The target is an oxidoreductase from Helicobacter.

Target sequence: MGGGANSPLFTADIKINGFIHVAGIAQFSAIKHFSIKQSEKMFRINVFSACEIIRILSSKGYKKYLEYIIFLSSIAAHRGYKIMSLYGASKASLCALSRSLSIELAPITRVNSIVLGGIRTSGTEFLYTEDFSQRMQEIYPLGQGNISDIANLVDFLCNAKSRWISGQNIFIDGGLSNLGHS

Starting binder sequence: MKKVIRVRKLEELLENPEKYGLDEEDVKVIKELVKVAKKHPEVEGWLIEYKGRLYVVLQFKKS

All structures here are computed, and every binding outcome is a prediction from their interfaces rather than a measurement.

Modeling suggests that, upon p.Tyr55Phe, the binder retains its affinity for the target. Either ring lies against the target's Gly18, Ile20, Tyr68 and Cys158, so the hydroxyl appears to contribute little. The starting design stays.

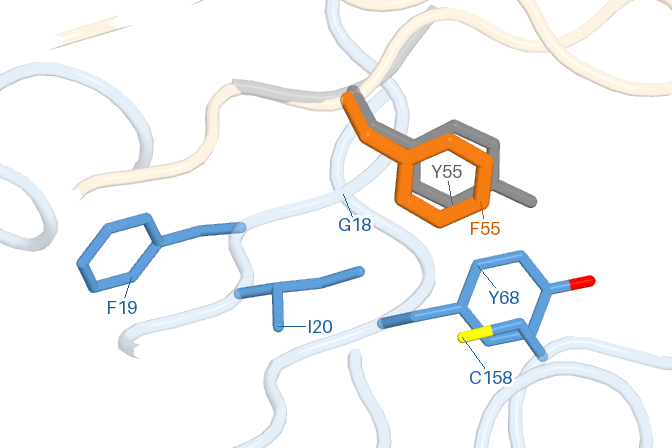
Close-up of p.Tyr55Phe, with the old side chain in gray, the new one in orange and target residues Gly18, Phe19, Ile20, Tyr68 and Cys158 in blue. Throughout, dashed lines are the polar contacts of just the one model drawn; the text goes by what most predictions agree on, which may be fewer bonds.

Predicted binding strength for the p.Phe60Ile mutant is higher than for the starting design. Phenylalanine reaches only the target's Ile25, whereas isoleucine also meets Ala23 and Gly24. The compact, branched side chain probably nestles closer to this target loop. This becomes the best design so far.

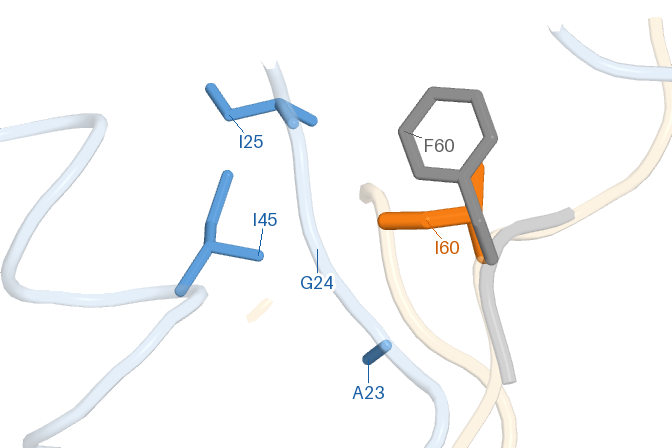
The p.Phe60Ile substitution beside target Ala23, Gly24, Ile25 and Ile45.

Introducing p.Leu47Lys + p.Tyr50Arg sharply decreases predicted affinity. The binder's Leu47 rests on target Ile16 and its Tyr50 grazes target Asp155, but neither replacement finds a stable partner. Trading a hydrophobic contact for a charge is a plausible cause, though the pair cannot be separated. Both are dropped.

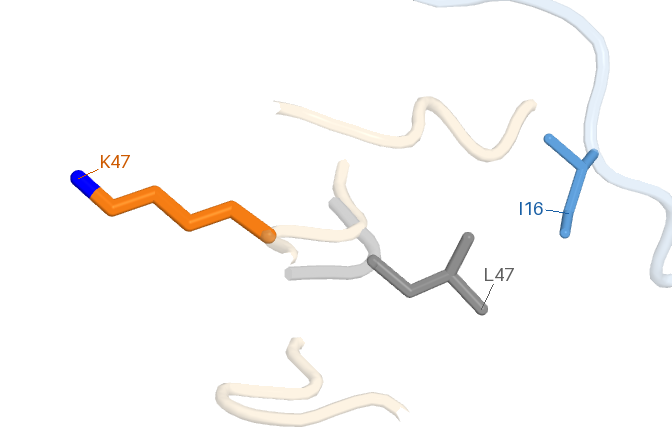
The p.Leu47Lys substitution with target Ile16.

Computed affinity following p.Val29Ala + p.Arg53Phe turns out much lower, and neither is kept. Alanine still touches the target's Tyr62, as valine does. Phenylalanine keeps arginine's contact with target Asn17 but loses Tyr68 and the salt bridge to Glu67. The binder's Asp23 and Asp26 also end up near the like-charged target Asp13. The electrostatics look worse, but the smaller side chain at 29 may share the blame.

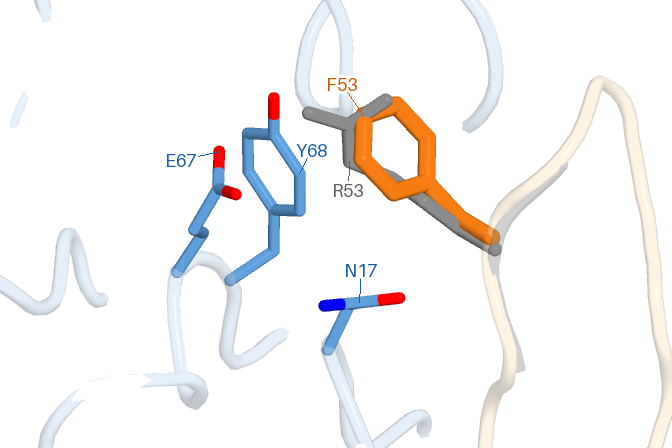
The p.Arg53Phe substitution near target Asn17, Glu67 and Tyr68.

Modeling suggests that p.Tyr55Phe, now on the Ile60 background, leaves affinity about where it is. Phenylalanine keeps the target's Gly18, Ile20 and Cys158 and adds Tyr68, while the binder's Asp23 and Glu25 lose their salt bridges to target Lys15. With no net benefit, Tyr55 stays.

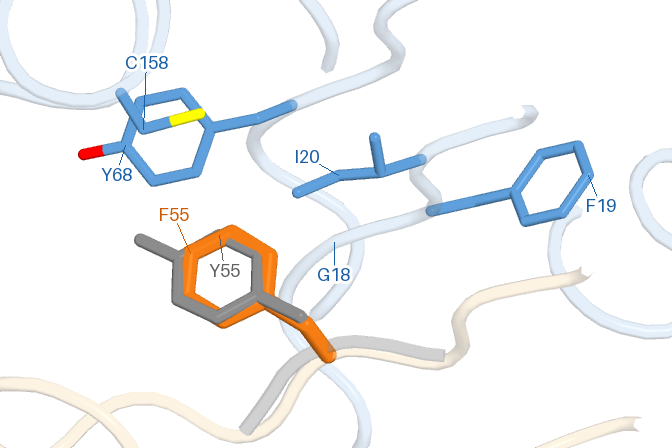
The p.Tyr55Phe substitution among target Gly18, Phe19, Ile20, Tyr68 and Cys158.

Binding for the p.Val56Ala mutant is predicted to be weaker than for the best design so far. The backbone hydrogen bonds to target Gly18 and Ile20 survive, but alanine cannot reach Ile16 and Phe19 as valine does. Strand pairing apparently needs hydrophobic packing to support it, so valine is retained.

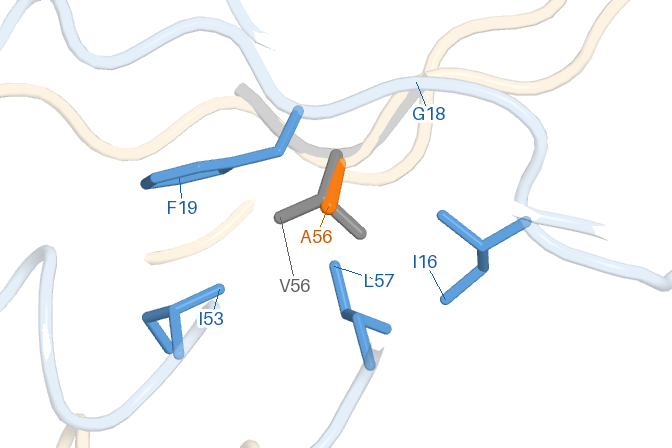
The p.Val56Ala substitution with target Ile16, Gly18, Phe19, Ile53 and Leu57.

Introducing p.Glu25Ala leaves modeled affinity essentially unchanged. Glutamate, in the binder's second helix, pairs with target Lys15 and leans on Tyr62; alanine only brushes Asp13 and Tyr62. The binder's Asp26 and Ile30 pick up contacts with target Ile14, which may compensate. The substitution is not adopted.

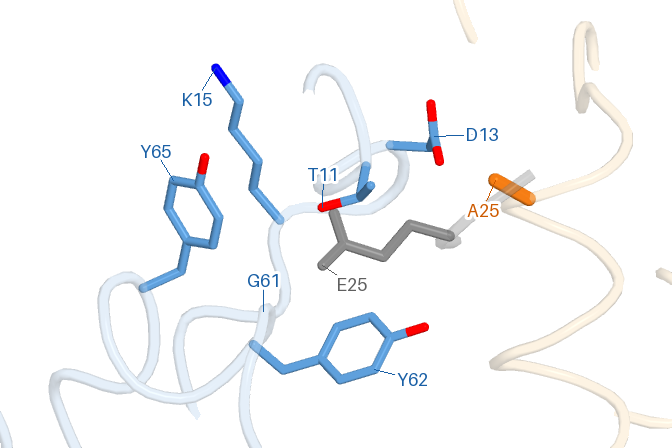
The p.Glu25Ala substitution near target Asp13, Lys15, Gly61 and Tyr62.

Predicted affinity following p.Arg53Gly + p.Ile60Lys is lower, and the binder shifts on the target. Glycine gives up arginine's contacts with target Glu67 and Tyr68 and hardly reaches Asn17. Lysine holds on to target Ile25 but loses Ala23 and Gly24. Either end of this binder strand could be responsible, and both substitutions are discarded.

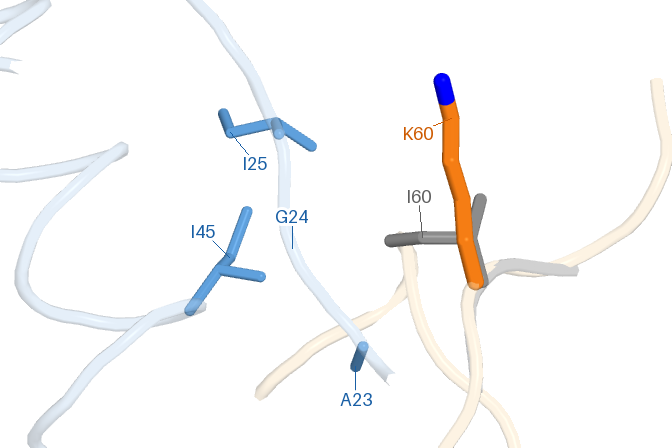
The p.Ile60Lys substitution beside target Ala23, Gly24, Ile25 and Ile45.

Modeling suggests that, with p.Leu54Val, the binder holds its affinity. Leucine contacts the target's Ile14 and Lys15, valine contacts Ile14 and Ile16, and both keep the backbone hydrogen bonds to Asn17 and Gly18. Either aliphatic side chain seems adequate, and Leu54 remains.

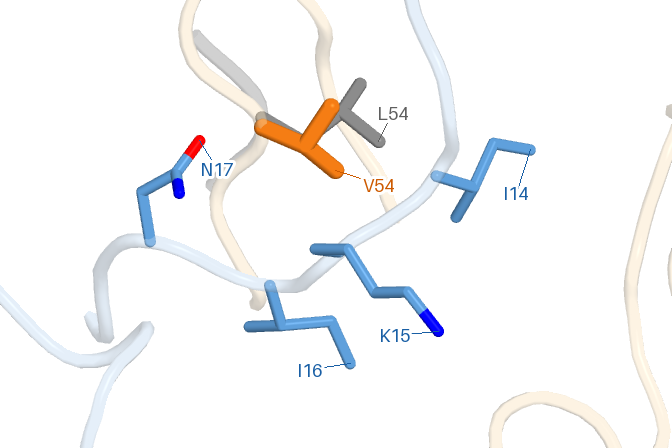
The p.Leu54Val substitution with target Ile14, Lys15, Ile16 and Asn17.

Computed binding strength for the p.Asp26Asn mutant is level with the best design so far. Neutral asparagine loses the salt bridge to target Lys15, but sits against Ile14 and hydrogen bonds to its backbone. This looks like an even exchange, and it is not carried forward.

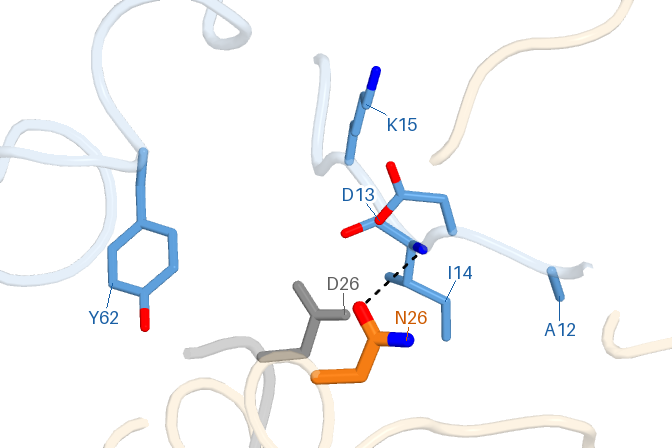
The p.Asp26Asn substitution near target Asp13, Ile14, Lys15 and Tyr62.

Introducing p.Tyr55Phe + p.Ile60Lys reduces predicted affinity. Phe55 again adds target Tyr68 to its contacts, while Lys60 again loses target Ala23 and Gly24. Since p.Tyr55Phe alone is neutral on this background, lysine is the likely cause: a long, charged side chain seems a poor match for this nonpolar loop. The mutant is set aside.

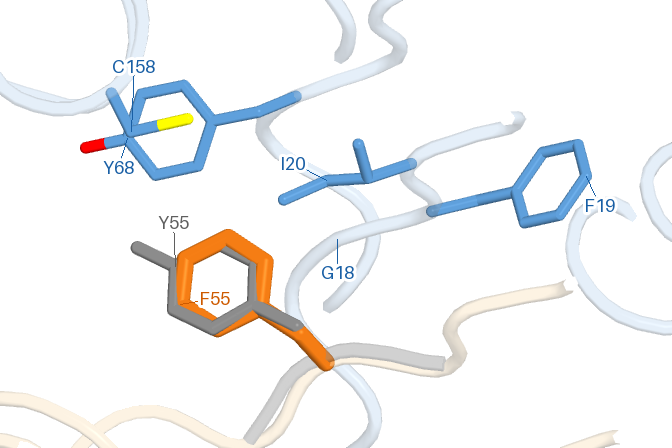
The p.Tyr55Phe substitution shown with target Gly18, Ile20, Tyr68 and Cys158.

Modeled affinity following p.Ile30Phe + p.Tyr50Lys turns out higher. The binder's Ile30 has no stable target contact, whereas the larger phenylalanine reaches Ile14. Lys50 turns tyrosine's glancing contact with target Asp155 into a salt bridge, while the binder's Lys51 loses its own bridge to that residue. The binder's first strand also engages the target's Leu9 and Phe10. Extra hydrophobic burial may explain the gain, but neither substitution can be credited alone. Both are kept in the new best design so far.

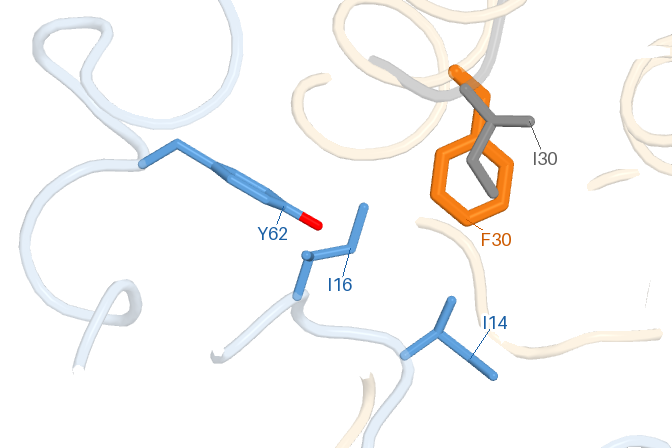
The p.Ile30Phe substitution with target Ile14, Ile16 and Tyr62.

Modeling suggests that, upon p.Lys2Val, the binder loses affinity. Neither side chain has a steady target contact here, so direct contacts do not explain the result. Farther away, binder Val29 leaves target Ile56 and binder Glu32 loses its salt bridge to target Arg55, hinting at an indirect effect. Lys2 stays.

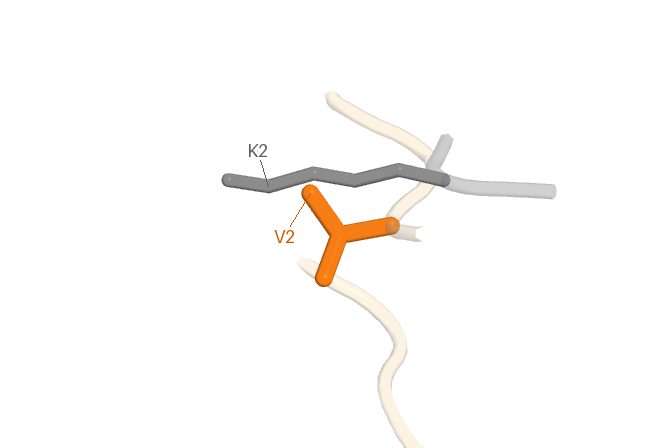
The p.Lys2Val substitution, with no target residue close enough to be drawn.

Binding strength for the p.Val43Leu mutant is predicted to match the best design so far. Valine touches the target's Ala23 and Ile45, and leucine only Ile45, while binder Gln59 gains a contact with target Val22. The extra carbon seems tolerated without helping, so Val43 is kept.

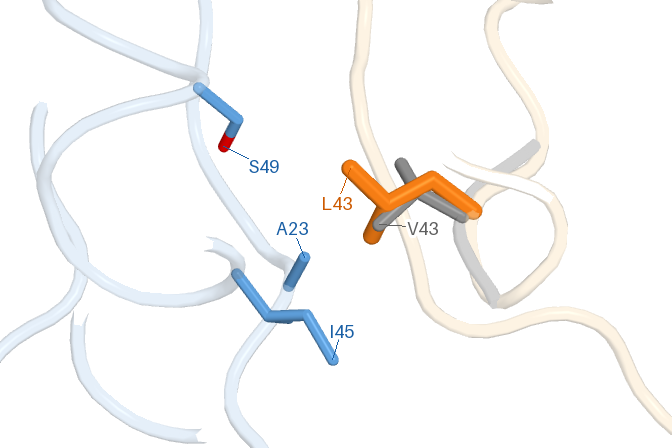
The p.Val43Leu substitution near target Ala23, Ile45 and Ser49.

Introducing p.Leu58Tyr greatly decreases computed affinity. Leucine fits among the target's Phe19, His21, Ser49 and Ile53. Tyrosine preserves the backbone hydrogen bonds to target Ile20, Val22 and Ala23, but its side chain contacts only Phe19. The large, rigid ring probably cannot occupy the same pocket, and it is rejected.

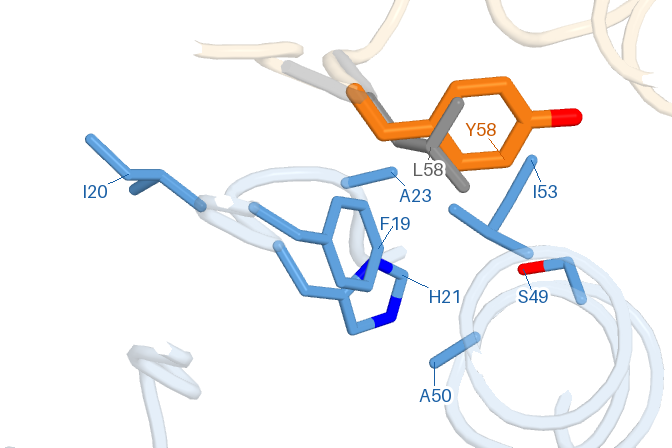
The p.Leu58Tyr substitution among target Phe19, His21, Ser49 and Ile53.

Predicted affinity following p.Leu58Glu is far lower. The model cannot place this mutant on the target with confidence, so there are no new contacts to interpret. Burying a carboxylate near target Phe19 and Ile53 would likely be costly. Together with the tyrosine result, this suggests that the pocket needs both modest size and nonpolar character, and Leu58 stays.

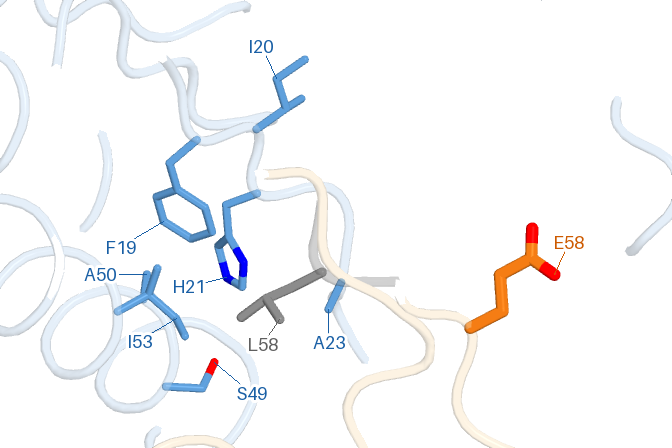
The p.Leu58Glu mutant laid onto the earlier design's pose, with target Phe19, His21, Ser49 and Ile53.

Modeling suggests that p.Lys2Val + p.Tyr55Phe costs the binder affinity. Val2 now touches target Thr11 and Phe55 adds target Tyr68, but the binder's Lys3 and Ile5 lose target Phe10 and Leu9, respectively. The salt bridge from binder Glu32 to target Arg55 disappears again. Given the separate results for each substitution, p.Lys2Val is the likelier culprit. Neither is kept.

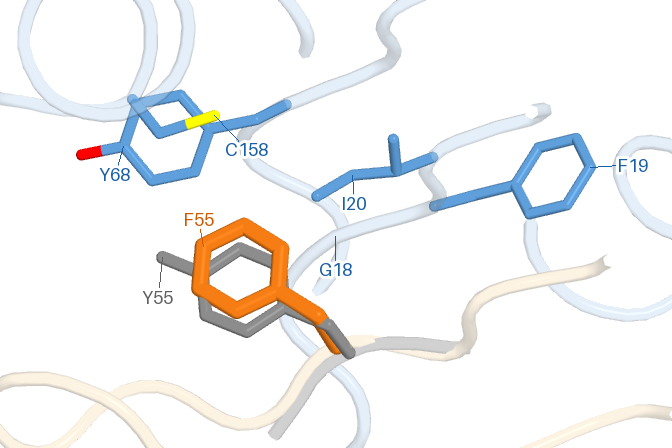
The p.Tyr55Phe substitution beside target Gly18, Ile20, Tyr68 and Cys158.

Expected binding strength for the p.Asp26Asn + p.Arg53Gln mutant is far below the best design so far. Asn26 trades aspartate's contacts with target Lys15 and Tyr62 for Ile14. Gln53 keeps target Asn17 but cannot replace arginine's salt bridge to Glu67, and the binder's first strand loses contacts with target Leu9 and Phe10. Because p.Asp26Asn is neutral on the earlier background, suspicion falls on losing Arg53, although that substitution is never tested alone. Both are dropped.

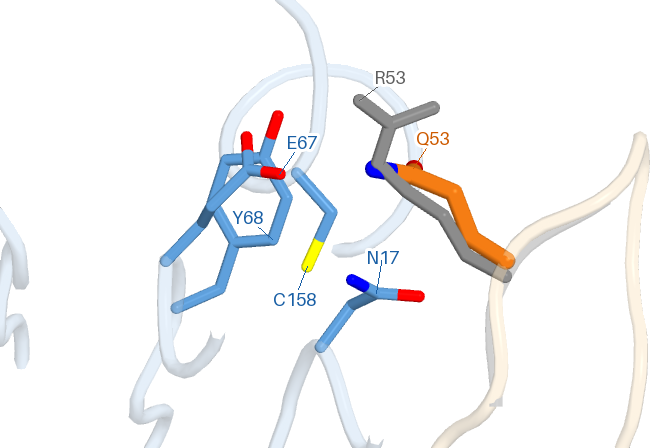
The p.Arg53Gln substitution near target Asn17, Glu67, Tyr68 and Cys158.

The best design overall carries p.Ile30Phe + p.Tyr50Lys + p.Phe60Ile. Its interface is modeled with confidence, and it is predicted to bind far better than the starting design.

Final binder sequence: MKKVIRVRKLEELLENPEKYGLDEEDVKVFKELVKVAKKHPEVEGWLIEKKGRLYVVLQIKKS

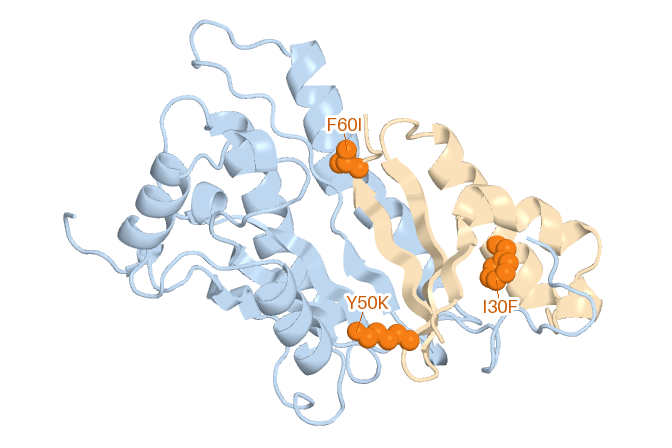
The whole final complex, with the target in pale blue, the binder in pale orange and the side chains that differ from the start as orange spheres.

For this target, the predictions favor a binder strand that pairs with the backbone from Asn17 to Ala23 and supports that pairing with well-fitted hydrophobic side chains. On the binder, that means leucine at 58, valine rather than alanine at 56, and isoleucine rather than phenylalanine or lysine at 60. Position 55 accepts tyrosine or phenylalanine, and positions 43 and 54 accept valine or leucine. Alongside the strand, the binder's Val29, Leu33 and Val36 cover the target helix bearing Ile53 and Ile56.

Around that core, the models favor Phe30 against target Ile14 together with Lys50 opposite target Asp155. Arg53, facing target Glu67, looks worth keeping, as does Leu47 on target Ile16, though both inferences rest on double mutants. The binder's acidic residues at 25 and 26 appear individually replaceable. The predictions argue against a charge or a bulky ring like tyrosine's at 58, and against valine in place of Lys2, even though that lysine makes no steady contact with the target.